# Tuning an antibody Fv against a bacterial anti-sigma factor antagonist

The target is a bacterial anti-sigma factor antagonist: MNITIQKSNDMVLVSIEGNIESTTIRPFTDEIENILNYNKNVRIDLAAAHYIDSSGIRALLTLMKKLKENGKTLVIINSSENIKRILQLSSLQEVLKFS

The starting Fv, numbered sequentially along each chain: VH: EVQLVESGAEVVKPGASVKMSCKASGYTFTDYWIHWIKQTPGQGLEWIGAILPAVGATSYTQKFKVKATLTSDKSSSTAYMQLSSLTSEDSAVYFCARTGFDGGIIKSYWGQGTSVTVSS VL: DIVMTQSPASLTVSLGQRATISCRASKSVRLDEVDLLHWYQQRPGQPPKLLIYLASFLGSGVPARFNGSGSGTDFTLNIHPVEEEDAATYYCQHVLNFPRTFGSGTKLEIK

Modelled complex:
Amino acid sequence: MNITIQKSNDMVLVSIEGNIESTTIRPFTDEIENILNYNKNVRIDLAAAHYIDSSGIRALLTLMKKLKENGKTLVIINSSENIKRILQLSSLQEVLKFS
Amino acid sequence: EVQLVESGAEVVKPGASVKMSCKASGYTFTDYWIHWIKQTPGQGLEWIGAILPAVGATSYTQKFKVKATLTSDKSSSTAYMQLSSLTSEDSAVYFCARTGFDGGIIKSYWGQGTSVTVSS
Amino acid sequence: DIVMTQSPASLTVSLGQRATISCRASKSVRLDEVDLLHWYQQRPGQPPKLLIYLASFLGSGVPARFNGSGSGTDFTLNIHPVEEEDAATYYCQHVLNFPRTFGSGTKLEIK
């Protein structure tokens, strides 16, 4: 997977390309501490993401919880219909924010 | 604002069926599971099942798999639960609920409950 | 299915004191660092209200005297100081997967 981080005045945009799964997740999990250190609200852009599994969902939940502990938000944007359905059918969609 | 409005109370005979409704407004109906919960007087909450209207996917607690049937109508933003072969053990209040983010926190929206009384 | 066990079944607490309610899951409801457990408050004649989400975060409009803690299989709801309006039944619920089972409930009375 490829990850791009862009910062603005009020937010961090994290763009993910490719598959988000146990064998590909490490670039994202390695960035979690850096993303948190910006101390800003975070948007995760999944426009170029093709697939997500339970490892990807757990990583997003971990980031969301850690951001919330610091009064910051996580929002997932531009999910494909395929990824949207995966998240909905996992029963965990309700604990992540989408826009 | 998000609202779930349930159909009115039902008094029915043993062996009959009942179909109750949960009309949703204030959000994109197809994007969220609608959950159904049973509450017997003086007893706790029992999760019955849920439906995802976008694709019609359902999940049930095993106890309710034959008893309850969940459906939805996208055009009217309405979820339905039918209970079949009613007995006195089915006398309860039945809630519909939708949980998810609204604003920036998780919120849970509940209907007012549909009372079902099974009486000879 | 994950069985959720609450204790005590009922509790009477003096106004201004602390109420402590326990919830135990038959297996862990934790995914990595996130505990997938909610607490609900149900006043008589009303539907349940989300009180605490993901074990420790306050629901909408919920005062700071409510506190959720615990992890994995063991969770606690604390109310301090207890107010008259807290007389209700409290339920835990796991949200790890389906079925999303509830605890048996704890009725809180104020004396």

Every structure and binding change here is a computer prediction, not a laboratory observation.

## Heavy-chain D31→H/L52→Y

D31 in CDR-H1 salt-bridges target K84 and makes a backbone hydrogen bond with Q88. L52 in CDR-H2 rests against that same glutamine. If we introduce both swaps, does binding go down?

Result: Yes, predicted binding drops sharply, and no reliable pose emerges. Losing the charge pair or crowding target Q88 could be responsible. The starting Fv remains the working design.

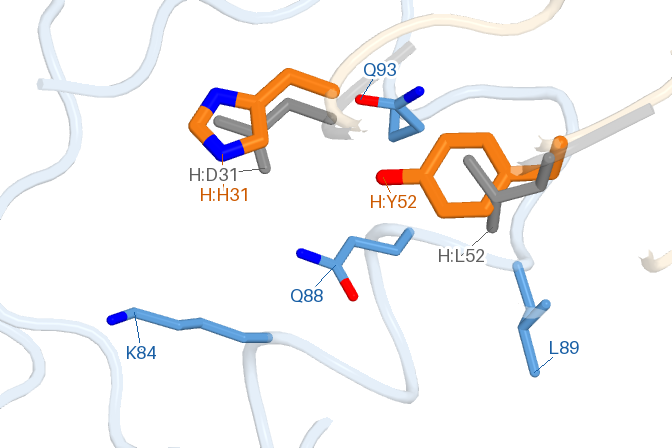
Heavy-chain D31→H/L52→Y near target K84, Q88, L89 and Q93, with old side chains gray, new ones orange and target residues blue. Here and below, any dashes link polar atoms that lie close in one sampled model; a bond that most other predictions lack is treated as absent in the text.

## Heavy-chain G103→F, light-chain D35→G

G103 in CDR-H3 grazes target K97, while D35 in CDR-L1 has no lasting contact. Does this variant help or harm?

Result: It harms predicted binding badly, leaving the pose uncertain. Adding or removing a flexible glycine may reshape either loop. We keep neither swap.

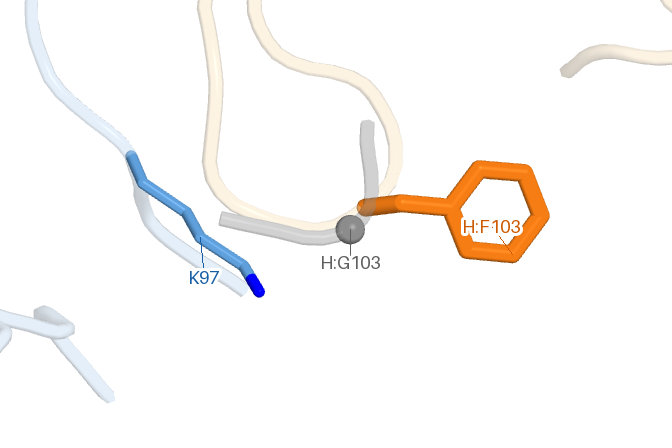
Heavy-chain G103→F beside target K97.

## Heavy-chain G100→K, light-chain V34→K

G100 in CDR-H3 brushes target E94, and V34 in CDR-L1 lies against target L61 and K65. Are two lysines enhancing, neutral or detrimental?

Result: Strongly detrimental to predicted affinity, so both are dropped. The pose changes, with light-chain K34 against target R85 and heavy-chain K100 unengaged. Lysine probably suits valine's greasy, positively bordered site poorly.

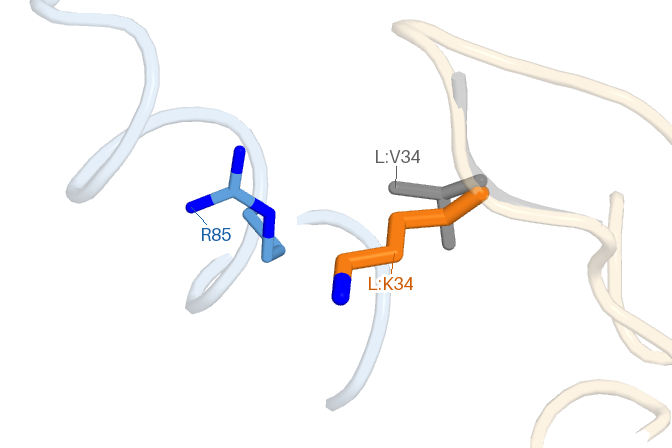
Light-chain V34→K near target R85, with the old binder laid onto the new pose.

## Heavy-chain W33→R/T99→I

W33 in CDR-H1 hydrogen-bonds to target Q88's backbone and leans on L89. T99 in CDR-H3 skims target E94. Is the pair worth trying?

Result: Probably, yes. Binding is predicted to improve, and this becomes the working design. R33 bonds to the backbone of target Q88, L89 and S90, while I99 stays peripheral. Heavy-chain D31 moves its backbone bond from target Q88 to Q93. Arginine's several donors plausibly suit the carbonyls exposed at a helix end, though neither swap is tested alone.

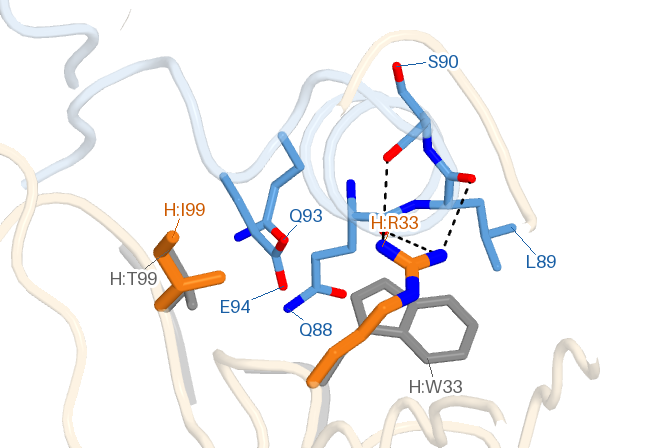
Heavy-chain W33→R/T99→I near target Q88, L89, S90, Q93 and E94.

## Heavy-chain A57→I/F101→Y, light-chain F98→N

A57 in CDR-H2 just reaches target L89. F101 in CDR-H3 covers target V95, L96 and K97, and F98 in CDR-L3 meets target S91. Would binding be better or worse?

Result: Much worse, by prediction, so nothing carries forward. I57 and Y101 keep their predecessors' contacts, but N98 loses hold, and heavy-chain G103 loses a backbone bond to target K97. These modest changes hardly explain the drop.

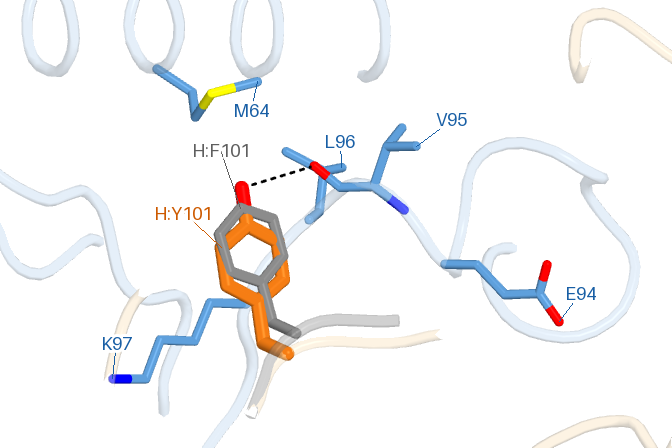
Heavy-chain F101→Y among target M64, E94, V95, L96 and K97.

## Heavy-chain F101→Y, light-chain V95→F/F98→N

F101 and F98 start with those same contacts. Light-chain V95 in CDR-L3 only grazes target S91, L92 and V95. Does this combination lower binding?

Result: No, predicted binding goes up, giving a new working design. Light-chain F95 settles against target V95, and heavy-chain Y32 gains packing on target Q93 and E94. Y101 and N98 behave as before, so the reversal traces to adding F95, omitting I57, or both. The larger ring may fill space valine leaves empty.

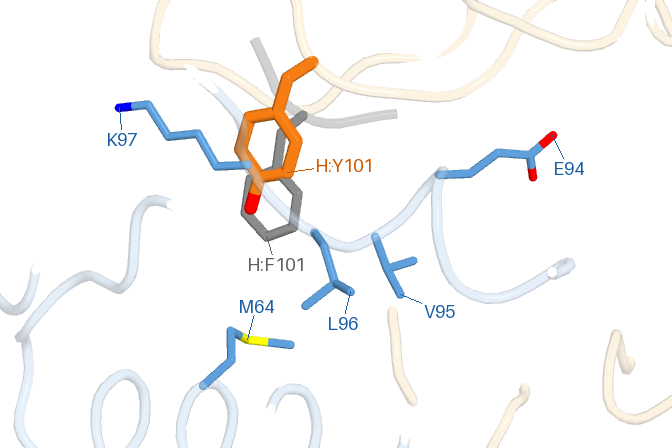
Heavy-chain F101→Y beside target M64 and E94 through K97.

## Heavy-chain R33→H/Y101→F, light-chain F95→V

R33 holds the target backbone from Q88 to S90, and both aromatics touch target V95. Do these swaps help or harm?

Result: They do heavy predicted harm, yield no dependable pose and are discarded. Two swaps restore earlier residues, which casts suspicion on histidine, probably too short to replace arginine.

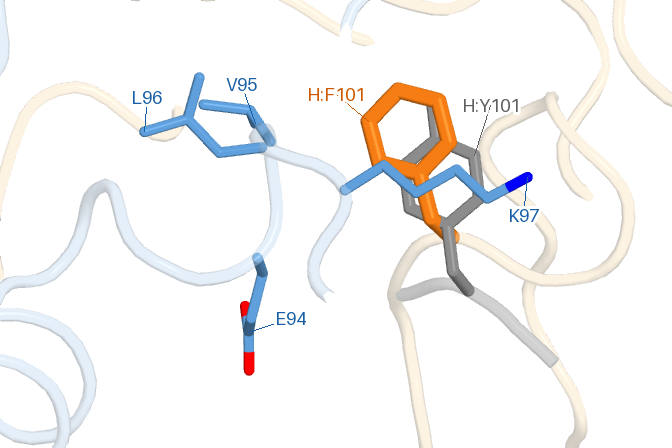
Heavy-chain Y101→F near target E94, V95, L96 and K97.

## Heavy-chain I106→F, light-chain L54→A/R100→I

I106 in CDR-H3 and L54 in CDR-L2 both press on target V95. R100 in CDR-L3 salt-bridges target E94. Enhancing, neutral or detrimental?

Result: Very detrimental in the prediction, with no settled pose, so the working design stands. Removing a charge partner while reshaping the neighboring hydrophobic patch may be too disruptive.

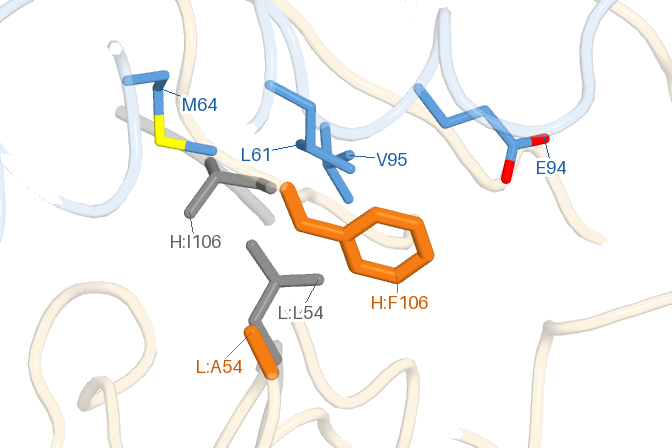
Light-chain L54→A and heavy-chain I106→F, laid onto the earlier pose, near target L61, M64, E94 and V95.

## Heavy-chain D31→Y/H35→Y/G103→Y

D31 has a backbone bond with target Q93, H35 in CDR-H1 hydrogen-bonds to target E94, and G103 brushes target K97. Are three tyrosines worth it?

Result: Probably not; binding is predicted to fall, and we leave them out. Y31 and Y35 retain the bonds, but Y103 finds no partner. Heavy-chain L52 and V55 lose target L89 and R85, suggesting that the added bulk displaces CDR-H2.

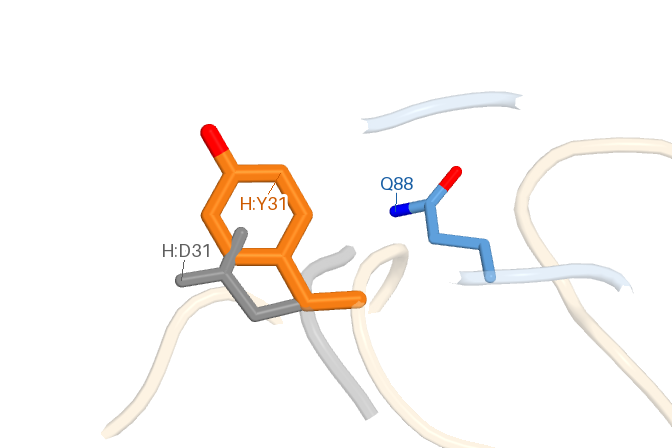
Heavy-chain D31→Y beside target Q88.

## Heavy-chain D31→S, light-chain L31→D/R100→D

D31 bonds with target Q93, L31 in CDR-L1 lies along target R58, and R100 pairs with target E94. Better or worse?

Result: Far worse in the model, and not kept. The new light-chain D31 salt-bridges target R58, S31 bonds with target Q88, and D100 with target S91. However, the E94 bridge and heavy-chain Y32's packing vanish. An acid near E94 likely costs more than the new bonds repay.

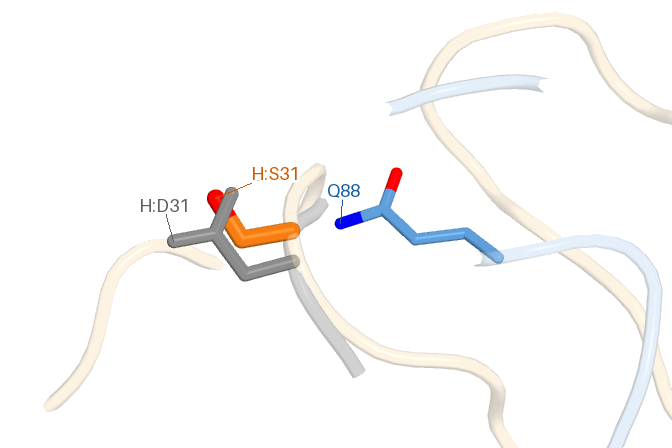
Heavy-chain D31→S beside target Q88.

## Heavy-chain R33→E, light-chain L31→Y/D32→P

R33 grips the target's helix end. L31 and D32 in CDR-L1 flank target R58, with D32 forming a salt bridge. Does binding go down?

Result: Yes, predicted binding plunges, no credible pose appears, and the variant is dropped. Glutamate cannot donate arginine's hydrogen bonds, and proline cannot pair with a charge, so two anchors probably fail together.

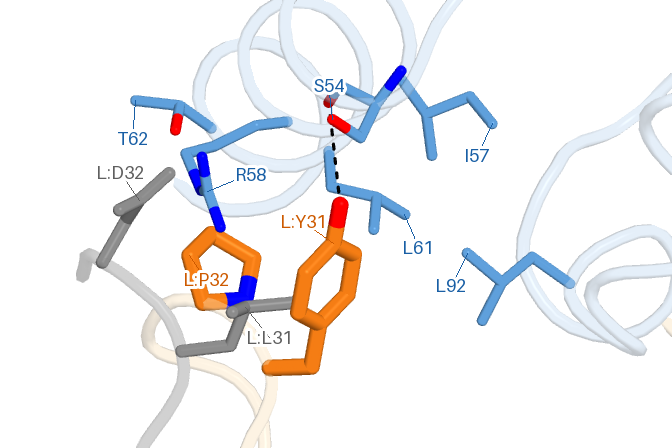
Light-chain L31→Y/D32→P near target R58, L61, T62 and L92.

## Heavy-chain R33→G/Y101→F/G104→I

R33 binds the target backbone, Y101 spans target V95 to K97, and G104 in CDR-H3 skims K97. Help or harm?

Result: Severe harm is predicted, so the working design is unchanged. F101 and I104 preserve the old contacts, but G33 holds nothing, and heavy-chain Y32 and H35 lose their grip on target E94. The missing arginine is the likeliest cause.

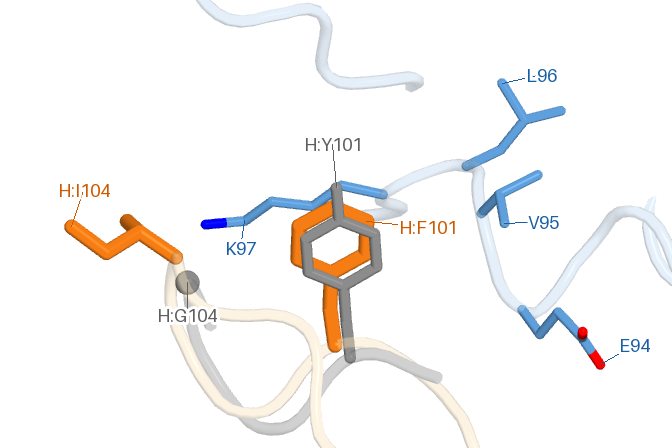
Heavy-chain Y101→F/G104→I near target E94, V95, L96 and K97.

## Heavy-chain G103→A/I106→L, light-chain L31→H

G103 grazes target K97, I106 touches target V95, and L31 rests on target R58. How would you classify this variant?

Result: Detrimental to predicted affinity, and set aside. H31 adds a hydrogen bond to target R58, but A103 makes no stable contact and L106 leaves target V95. Even small shape changes may unsettle CDR-H3.

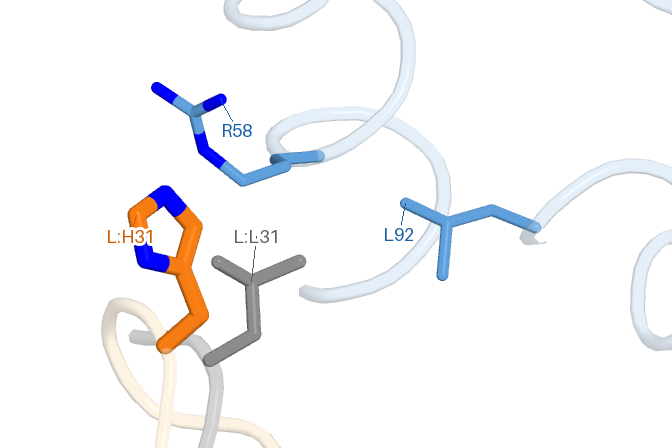
Light-chain L31→H near target R58 and L92.

## Light-chain R30→Y/L36→I/F95→L

In CDR-L1, R30 sits near the like-charged target K65 and L36 contacts target L92. F95 meets target V95. Worth trying?

Result: Probably not; a large loss is predicted, with no trustworthy pose, and we move on without it. Altered hydrophobic fit may outweigh any relief of repulsion.

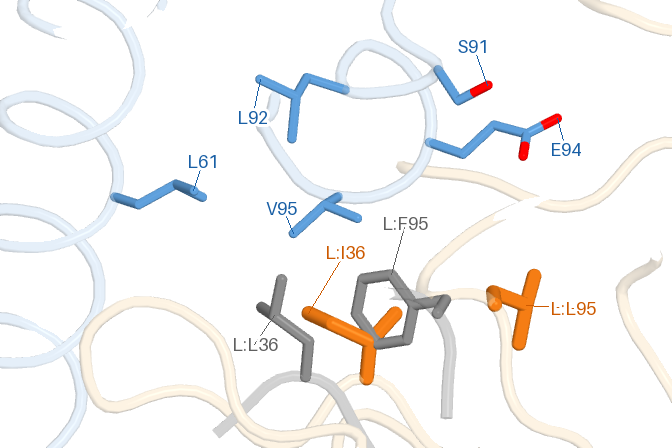
Light-chain L36→I/F95→L near target L61, S91, L92, E94 and V95.

## Light-chain F57→Q/R100→Y

F57 in CDR-L2 lies across target K65, K68 and E69, and R100 bridges to target E94. Would binding improve or worsen?

Result: It is expected to worsen greatly, and the pose is unresolved, so neither swap stays. Glutamine lacks a flat face for those long side chains, and tyrosine lacks the charge; either could matter.

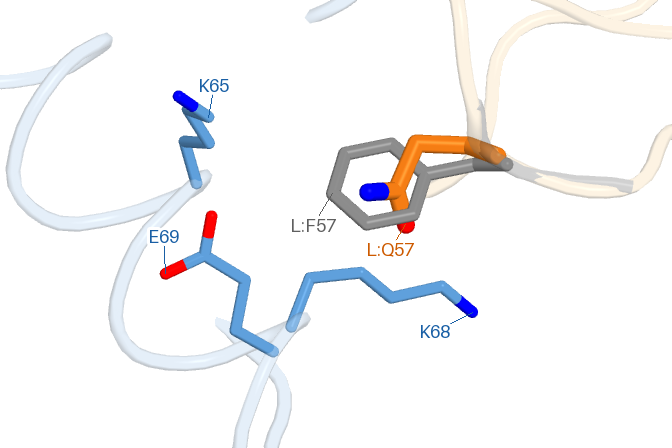
Light-chain F57→Q, laid onto the earlier pose, near target K65, K68 and E69.

## Heavy-chain A57→I/G104→D, light-chain G59→A

A57 and G104 lightly touch target L89 and K97 respectively. G59 in CDR-L2 has no regular partner. Does binding drop?

Result: No, it is predicted to rise, and this becomes the working design. D104 salt-bridges target K97, I57 and A59 add no contacts, and heavy-chain I106 slips off target V95. The charge pair is the likeliest contributor, though it is not isolated. I57 is evidently tolerable here.

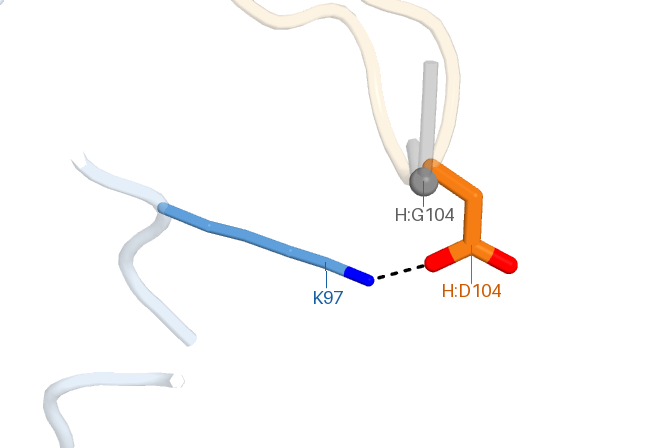
Heavy-chain G104→D beside target K97.

## Heavy-chain Y101→N, light-chain F95→R

Y101 covers target V95 to K97, while F95 now only brushes target S91, L92 and V95. Do polar replacements help or harm?

Result: They harm predicted binding and are not adopted. N101 bonds to the backbone of target Q93 and E94, and R95 salt-bridges E94. But heavy-chain R33 loses target S90, and the new polar contacts apparently cannot replace aromatic cover.

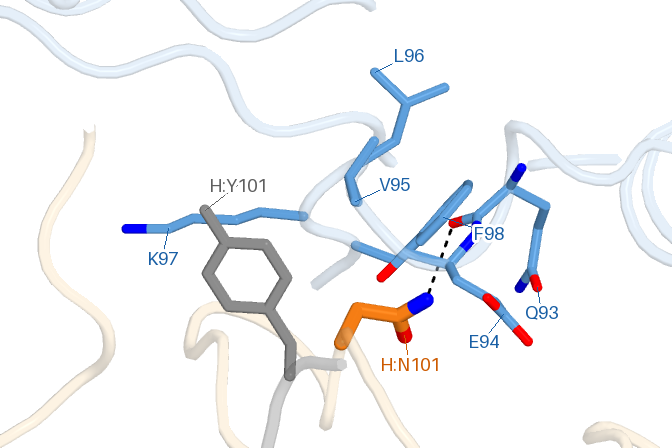
Heavy-chain Y101→N near target Q93 through F98.

## Heavy-chain I99→D/D104→R, light-chain F95→G

I99 skims target E94, D104 pairs with target K97, and F95 borders target V95. Enhancing, neutral or detrimental?

Result: Strongly detrimental, by prediction, with no convincing pose, so the swaps are dropped. Both new charges would face like charges, and glycine may leave a cavity.

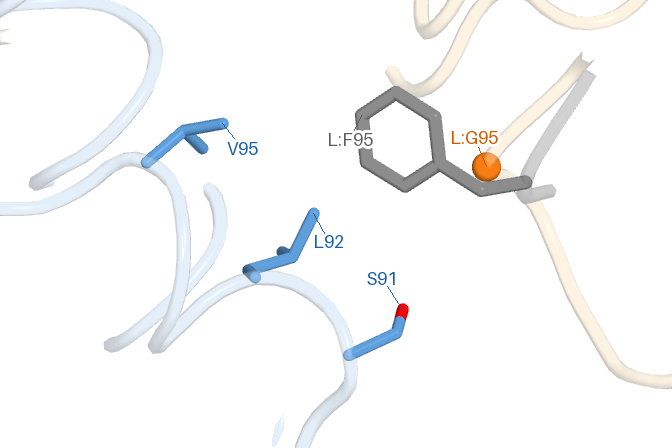
Light-chain F95→G, laid onto the earlier pose, near target S91, L92 and V95.

## What this target wants

The best design carries heavy-chain W33→R/A57→I/T99→I/F101→Y/G104→D and light-chain G59→A/V95→F/F98→N. It has a confidently modelled interface and far better predicted binding than the start.

Its sequence: VH: EVQLVESGAEVVKPGASVKMSCKASGYTFTDYRIHWIKQTPGQGLEWIGAILPAVGITSYTQKFKVKATLTSDKSSSTAYMQLSSLTSEDSAVYFCARIGYDGDIIKSYWGQGTSVTVSS VL: DIVMTQSPASLTVSLGQRATISCRASKSVRLDEVDLLHWYQQRPGQPPKLLIYLASFLASGVPARFNGSGSGTDFTLNIHPVEEEDAATYYCQHFLNNPRTFGSGTKLEIK

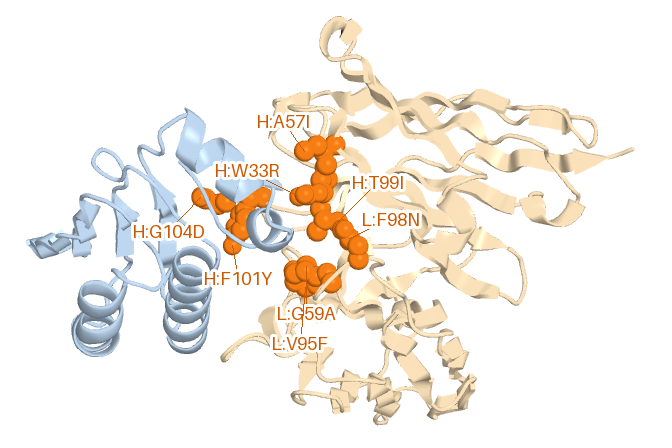
The final complex, with the target pale blue, the binder pale orange and changed side chains as orange spheres.

Since every variant combines swaps, single-position lessons are inferences. The predictions favor arginine at heavy-chain 33 to bond with the target's Q88 to S90 backbone. They also favor complementary charges: heavy-chain D31 and D104 for target K84 and K97, and light-chain D32, E33 and R100 for target R58, K66 and E94. Heavy-chain H35 gives E94 a second partner.

The target's L61, L92 and V95 suit aliphatic light-chain V34, L36 and L54. Aromatics are favored at heavy-chain 32 and 101 and light-chain 57 and 95.

The predictions argue against replacing heavy-chain R33 or light-chain R100, enlarging heavy-chain G103, putting acids near target E94, or trading hydrophobic packing for extra polar bonds.